The target is the DUF1876 domain-containing protein from Mycobacteriaceae, and the binder is a small helical protein.

Target sequence: MGLVFGTGEAHPWRWRLIDMYDRDLTHKWYVEIGFCEDDIHTHASAHARLMDDGLMATTGDAYRNPKDPNEPKIGEEIAAARALIALGTELLNSASMRIEEGTHHPVHLYR
Starting binder sequence: MSIEEELSQVSNGYPSLKSLISAVRRYKNSNDPKGKRVASMAREHLRYILENQSMLSEEDRRIIREVLA

Predicted complex (target, then binder):
């Protein structure tokens, strides 16, 4: 018997197909994205729950030009992407502040 | 970002309100023909937004009118 991946001995074949997805993570964050829309404007709000007391909210917008296709999914994807990028920026800013508090030196984090 | 990339975003990239406002402010006094076109396209889009009752706060409406003035 070979080694079991990450867990010790005896199960070398278990990690091939069955373990492609691990849905029981030890720590989970939750992000919900909601939309408010009219004919030319898509506004996306992303709300992140980052453990019991960690809350972040960011937004993104997309404005359709009259010449663009009127397909709501396009505006939704773009606005949501912008909200998620803003959320990522807020996470980096938060981490930067925590490092500065611990080291007493400013730091700038890049993605 | 190159000026060509900014023109593309303003024209057909589903721009954000902030990017349209920034484009006008950056290029409204440009001597570069491409910069003038960026400003013209961004102003055109902002006028459409203002005229077509987009979901805008009063503060955003004020800013757009200021930028278009």

Every structure here is modelled, and every verdict on binding comes from a computed score of the interface, not from an experiment.

The first mutant carries three substitutions in the binder: Gly13 to Asp, Ser16 to Asn and Leu56 to Met. Binding verdict for the trio, as predicted: worsened. In the template, all three residues sit in loops and touch the target only lightly: Gly13 near Ile78 and Arg82, Ser16 near Asp61, Tyr63 and Arg82, and Leu56 near Tyr63. The mutant's pose is too uncertain to read new contacts from. Asp and Asn are both bulkier than the residues they replace, so crowding may contribute. The template stays as it was.

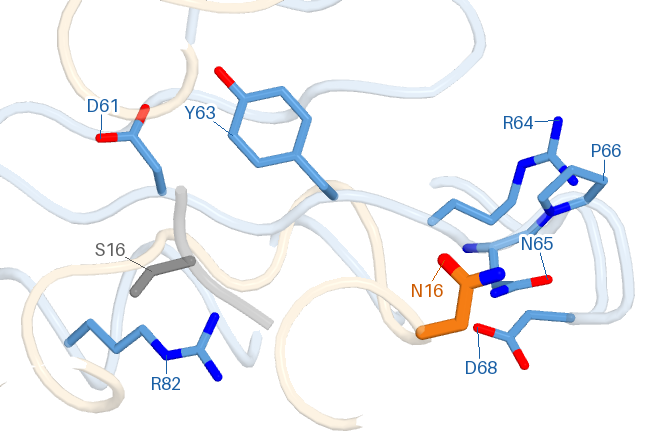
Binder Ser16 to Asn laid onto the earlier pose, with the old side chain gray, the new one orange, and target residues including Asp61, Tyr63 and Arg82 in blue. Throughout, dashed lines are the polar contacts of just the one model drawn; the text goes by what most predictions agree on, which may be fewer bonds.

The next mutant combines Pro15 to Ile, Leu17 to Phe and Tyr48 to Gln. This variant probably binds less strongly, according to the prediction. In the template, the backbone of loop residue Pro15 hydrogen-bonds to the backbone of the target's Tyr63, Leu17 on helix 2 packs against that same tyrosine, and Tyr48 on helix 3 covers the target's Ile40 and Pro66. None of this can be placed reliably in the mutant. Gln48 lacks the aromatic ring that covered two greasy target residues, a plausible part of the loss, though three changes came together. The template is kept.

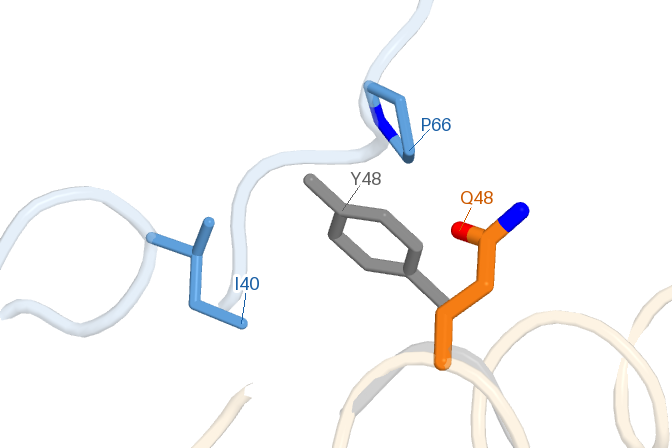
Binder Tyr48 to Gln laid onto the earlier pose, beside the target's Ile40 and Pro66.

Now Pro15 to Glu is paired with Asn52 to Val. The pair is likely a setback, by the model's estimate. Asn52, on helix 3, has no steady contact with the target in the template, so attention falls on Pro15 and its backbone bond to the target's Tyr63, which the mutant's uncertain pose doesn't confirm. Proline is unusually rigid, and losing that stiffness in the loop may matter. The same template goes forward.

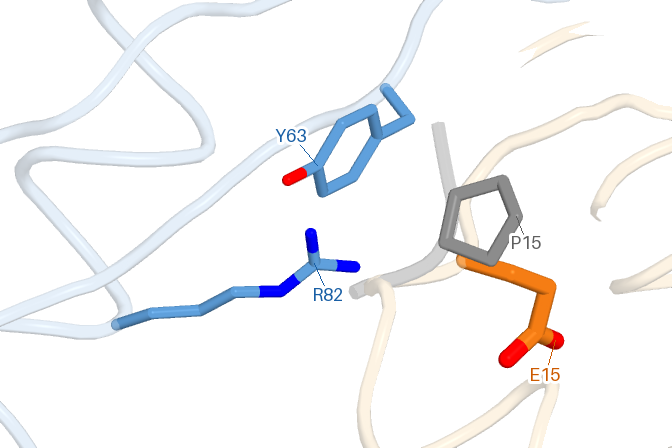
Binder Pro15 to Glu laid onto the earlier pose, near the target's Tyr63 and Arg82.

Pro15 to Ile returns, this time with Ile49 to Thr. If both are engineered into this binder, the target is predicted to find it a looser partner. Ile49 lies on helix 3 and packs against the target's Tyr63, while Pro15 makes its backbone bond to the same residue. Neither contact can be confirmed in the mutant. Thr49 is more polar than isoleucine, which may weaken its hold on the tyrosine ring, but the test doesn't separate the two substitutions. The template is unchanged.

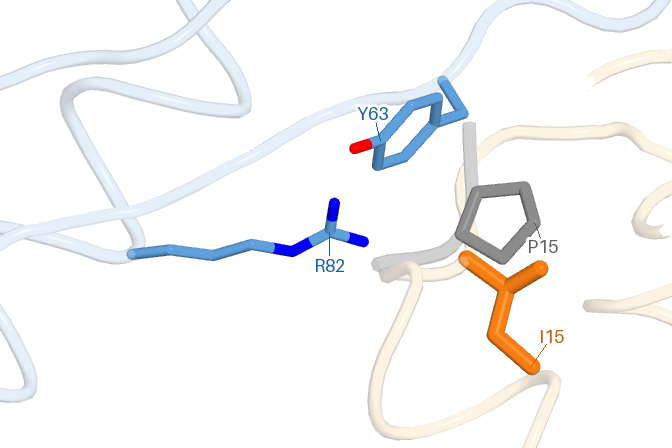
Binder Pro15 to Ile laid onto the earlier pose, near the target's Tyr63 and Arg82.

The following mutant has His45 to Arg and Gln53 to Thr. With this pair, the predicted affinity of the binder for the target rises, and by a large margin. On helix 3, His45 packed on the target's Tyr63 and Asn65; the Arg45 side chain hydrogen-bonds to the backbone of Tyr63 and still packs on Asn65. In the loop after that helix, Gln53 only brushed Asp38, whereas Thr53 hydrogen-bonds to Asp38 and His41 and packs on Ile40. Elsewhere, Tyr14 now reaches Tyr63, Asn52 reaches Ile40, and the backbone of Ser54 bonds to Asp38. Threonine is small, with both a polar and a greasy part, which may suit this mixed patch. This mutant becomes the template, though the two substitutions share the credit.

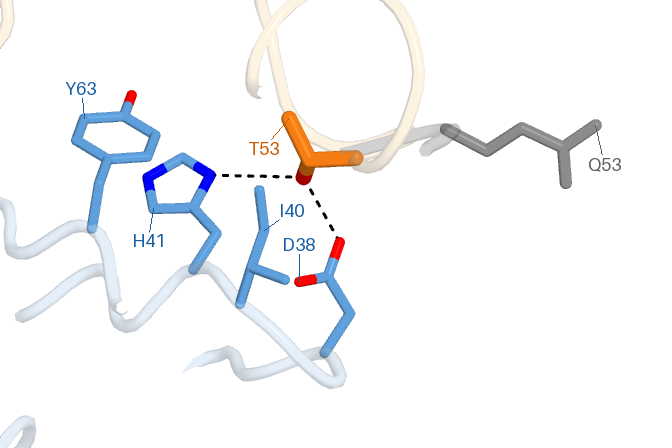
Binder Gln53 to Thr, with the target's Asp38, Ile40, His41 and Tyr63.

Next come Leu17 to Ile and Thr53 to Asn. Binding verdict for this pair, as predicted: much worsened. In the template, Leu17 packs on the target's Tyr63, and Thr53 bonds to Asp38 and His41 while covering Ile40. The mutant's arrangement can't be trusted in detail. Asparagine can still form hydrogen bonds but lacks threonine's methyl group, so it may serve Ile40 less well; the part played by Ile17 remains unknown. The template from the previous mutant stands.

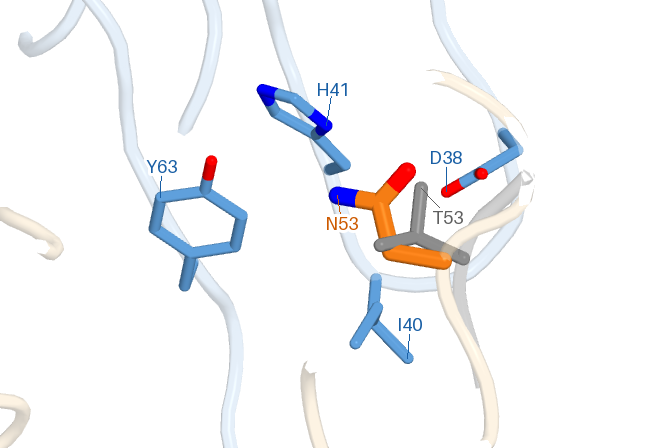
Binder Thr53 to Asn laid onto the earlier pose, with the target's Asp38, Ile40, His41 and Tyr63.

Another mutant joins Ser11 to Ala, Pro15 to Leu and Arg45 to Glu. The variant probably binds far less strongly, on the model's evidence. Ser11, on helix 1, bonds through its backbone to the target's Asn65; Pro15 bonds backbone to backbone with Tyr63; and Arg45 bonds to Tyr63's backbone and packs on Asn65. No dependable replacement contacts appear. Glu45 reverses the charge of arginine, which may disrupt that spot, but the triple change hides each share. The template holds.

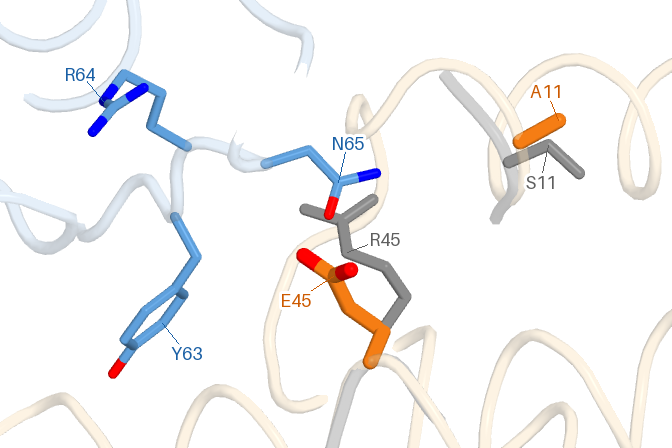
Binder Arg45 to Glu and Ser11 to Ala laid onto the earlier pose, around the target's Tyr63, Arg64 and Asn65.

Gly13 to Ser, Ile49 to Leu and Met55 to Leu are tried together. The combination is likely a severe setback, again only as predicted. Gly13 lightly touches the target's Tyr63 and Asp68, Ile49 packs on Tyr63, and loop residue Met55 spreads over Cys36, Glu37, Asp38 and His41. Two of the three substitutions trade one greasy side chain for another, so the contacts alone don't explain so large a drop. The template is retained.

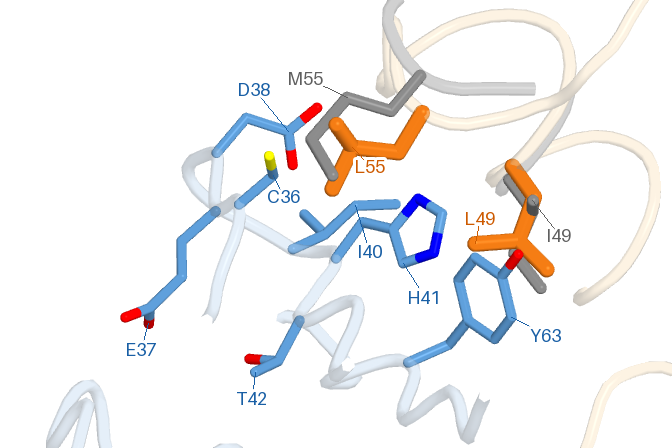
Binder Met55 to Leu and Ile49 to Leu laid onto the earlier pose, with target residues including Cys36, Asp38, His41 and Tyr63.

Tyr14 to Gly and Leu17 to Met follow. If both are engineered into this binder, the target is expected to find it a much looser partner. Tyr14 sits in the loop between helices 1 and 2 and packs on the target's Ala62, Tyr63, Arg64, Asp68, Ile74, Gly75 and Ile78. Its side chain also bonds to the backbone of Pro69, and its own backbone to Arg82. Glycine has no side chain to fill that space, probably a major cost, although Met17 also replaces a leucine that packs on Tyr63. The template stays.

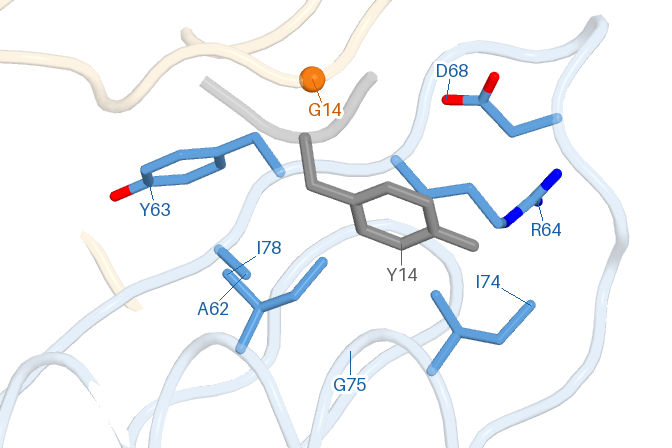
Binder Tyr14 to Gly laid onto the earlier pose, with target residues including Ala62, Arg64, Ile74 and Ile78.

The next pair is Pro15 to Leu and Leu56 to Thr. With it, the predicted affinity of the binder for the target falls. Here the pose is readable: Leu15 keeps the backbone bond to the target's Tyr63, and Thr56 turns Leu56's light touch on that residue into a hydrogen bond. But Tyr14 leaves Asp68, Leu17 leaves Tyr63 and Asn52 leaves Ile40. The lost packing may outweigh the new bond. The template doesn't change.

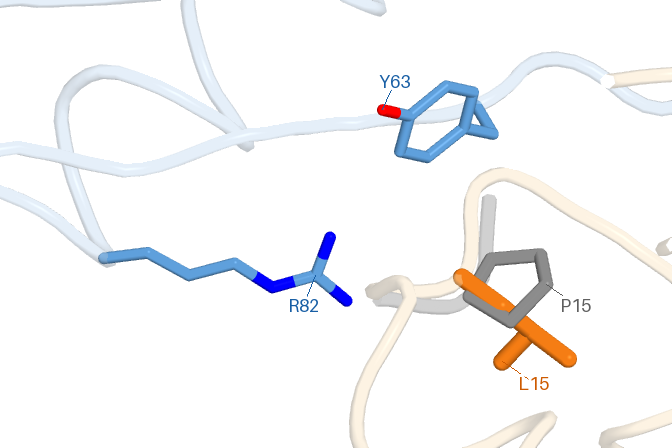
Binder Pro15 to Leu, near the target's Tyr63 and Arg82.

Pro15 to Asn is then combined with Leu17 to Tyr. Binding verdict for the two, as predicted: much worsened. Asn15 preserves the backbone bond to the target's Tyr63, and Tyr17 still packs on that residue. The losses lie nearby: Ser11's backbone bond to Asn65 and Tyr14's packing on Tyr63. Tyrosine is larger than leucine and may push its neighbors aside, but this remains a guess. The template is kept.

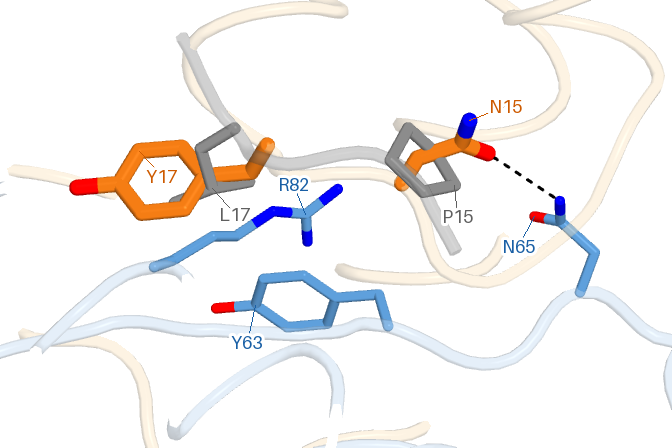
Binder Pro15 to Asn and Leu17 to Tyr, with the target's Tyr63, Asn65 and Arg82.

Arg45 to Phe and Ser54 to Pro come next. The variant probably binds more strongly, the prediction says. Phe45 gives up arginine's bond to the backbone of the target's Tyr63 and instead packs on Tyr63, Arg64 and Asn65. Pro54 packs on Asp38 where Ser54's backbone had bonded to it. The backbones of Gly13 and Leu17 gain bonds to Arg82 and Asp61, while Tyr14 and Leu17 lose packing on Tyr63, and Asn52 on Ile40. An aromatic ring facing Tyr63 may help, but Pro54 shares the credit. This mutant is the new template.

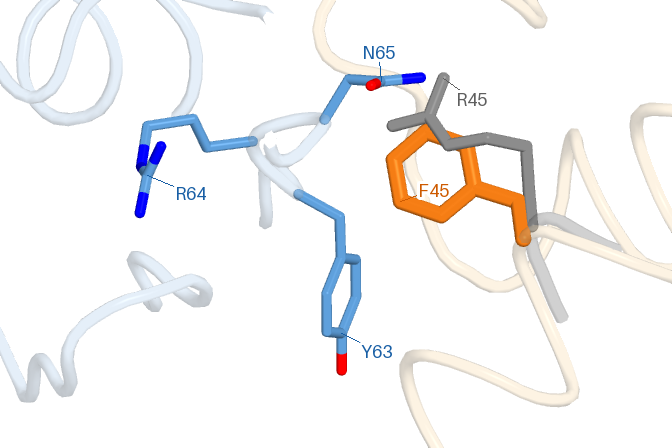
Binder Arg45 to Phe, with the target's Tyr63, Arg64 and Asn65.

Gly13 to Gln and Phe45 to Trp are introduced together. The pair is likely a large setback, in the model's view. The template has Gly13's backbone bonded to the target's Arg82 and Phe45 packed on Tyr63, Arg64 and Asn65; neither can be confirmed afterwards. Tryptophan is aromatic too, but bigger, and glutamine is far bulkier than glycine, so either could crowd the site. The template remains.

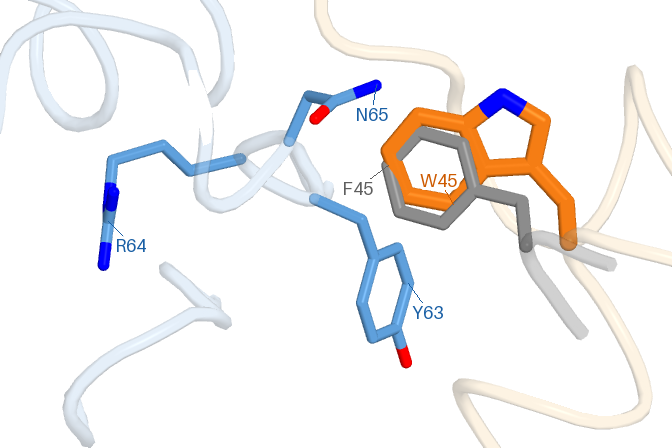
Binder Phe45 to Trp, with the target's Tyr63, Arg64 and Asn65.

Asn12 to His, Tyr14 to Phe and Leu56 to Pro form the next mutant. If all three are engineered into this binder, the target is predicted to find it a tighter partner. At the end of helix 1, Asn12 barely reached the target's Asp68; His12 hydrogen-bonds to it and packs on it. Phe14 keeps its predecessor's packing on Arg64, Asp68, Ile74, Gly75 and Ile78, and its backbone bond to Arg82. Pro56 makes only light contact with His41 and Tyr63. Histidine can carry a positive charge, which would suit acidic Asp68, though the credit can't be assigned to it alone. All three substitutions enter the template.

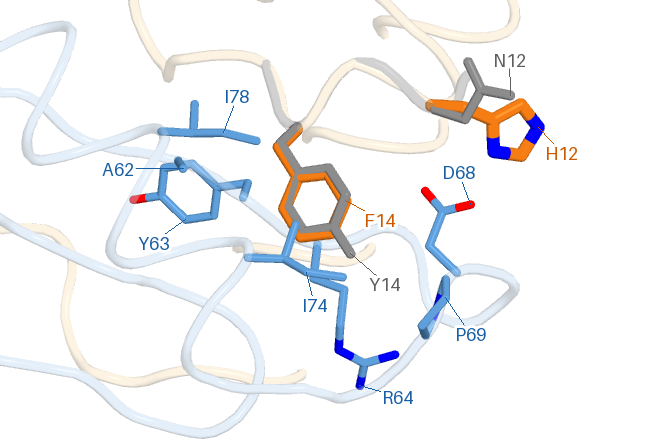
Binder Tyr14 to Phe and Asn12 to His, with target residues including Arg64, Asp68, Ile74 and Ile78.

Phe14 to Tyr is now made alongside Ser22 to Arg. With these, the predicted affinity of the binder for the target stays about where it was. Tyr14 packs on the target's Ala62 instead of Asp68 but otherwise keeps the contacts of Phe14, including the backbone bond to Arg82. Residue 22, on helix 2, has no steady contact before or after. The ring seems to matter more here than tyrosine's hydroxyl. The template isn't replaced.

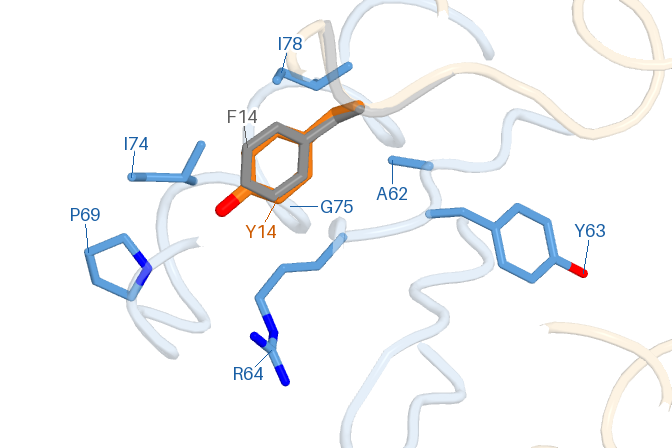
Binder Phe14 to Tyr, with target residues including Ala62, Arg64, Ile74 and Ile78.

Tyr48 to Ala and Thr53 to Val are paired next. Binding verdict for the pair, as predicted: much worsened. Tyr48 packs on the target's Ile40 and Pro66; Thr53 bonds to Asp38 and packs on Ile40. Neither replacement can be placed with confidence. Alanine removes the ring, and valine removes the hydroxyl that can bond to Asp38, so both may hurt. The template is unaltered.

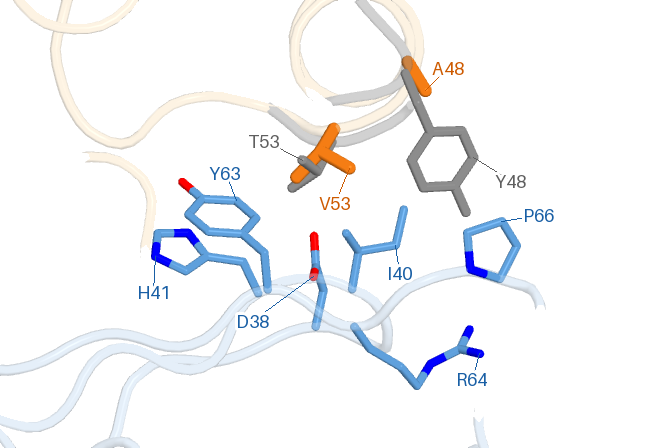
Binder Thr53 to Val and Tyr48 to Ala laid onto the earlier pose, with target residues including Asp38, Ile40 and Pro66.

Ser16 to Val accompanies Met55 to Asn. The variant probably binds far less strongly, by prediction. Ser16 lightly touches the target's Asp61, Tyr63 and Arg82, and Met55 packs on Cys36, Glu37, Asp38 and His41. The mutant's contacts are unclear. Valine, like the asparagine tried earlier at position 16, is larger than serine, so crowding may contribute, but the test doesn't show which substitution does the damage. The template carries on.

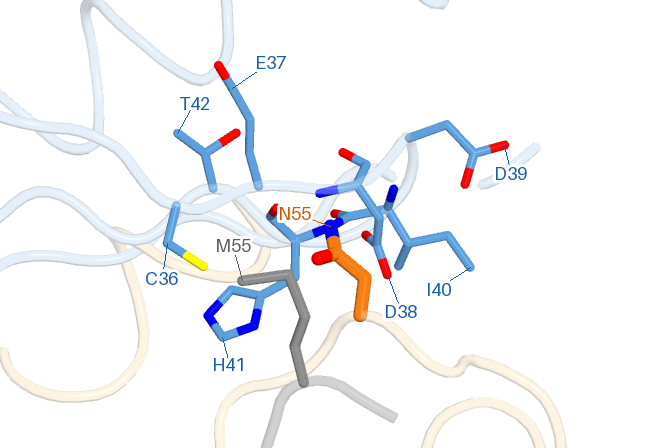
Binder Met55 to Asn laid onto the earlier pose, with target residues including Cys36, Glu37, Asp38 and His41.

Met55 to Gly and Ile63 to Glu make up another mutant. The pair is likely a wash, as far as the model can tell. Gly55 only grazes the target's His41 and Tyr63, giving up methionine's packing on Cys36, Glu37, Asp38 and His41. Leu17 regains packing on Tyr63, which may compensate. Residue 63, on helix 4, has no steady contact either way. The template is not replaced.

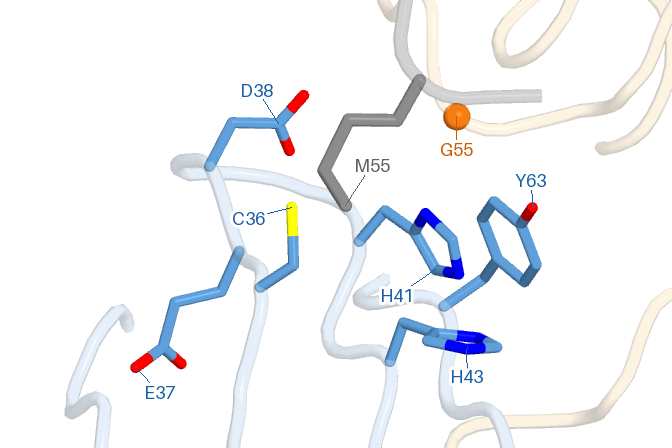
Binder Met55 to Gly, with target residues including Cys36, Asp38, His41 and Tyr63.

The best design overall is therefore the mutant that brought in His12, Phe14 and Pro56, on top of the earlier Phe45, Thr53 and Pro54. It is predicted to bind far better than the starting design.

Final binder sequence: MSIEEELSQVSHGFPSLKSLISAVRRYKNSNDPKGKRVASMAREFLRYILENTPMPSEEDRRIIREVLA

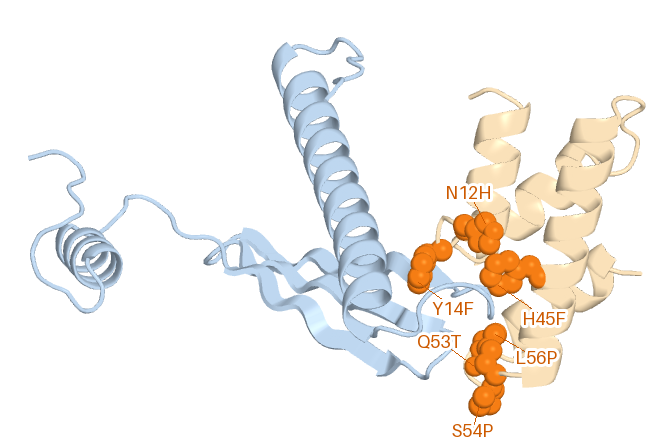
The whole final complex, with the target pale blue, the binder pale orange, and the side chains that differ from the start as orange spheres.

What this target wants, as the predictions favor it, is a binder that surrounds Tyr63 and fits the patches on either side. Position 14 needs an aromatic ring against Arg64, Ile74, Gly75 and Ile78; phenylalanine and tyrosine serve about equally, while glycine looks costly. Position 45 favors phenylalanine, with tryptophan and glutamate doing poorly in combinations. Position 48 should probably stay tyrosine to cover Ile40 and Pro66. Position 53 favors threonine, whose small side chain offers both a hydroxyl for Asp38 and a methyl for Ile40. Histidine at 12 is a promising match for Asp68, though it was never tested alone.

Keep Pro15: every replacement accompanied a predicted loss, even when the backbone bond to Tyr63 survived. Leu17, Ile49, Gly13 and Ser16 also look best left alone, but their substitutions always came with others, so the evidence is weaker. Met55 touches much of the target yet may be dispensable, since glycine there cost little in the one mutant that tried it. Above all, avoid bulk at the small loop positions and the loss of aromatic rings at 14 and 48.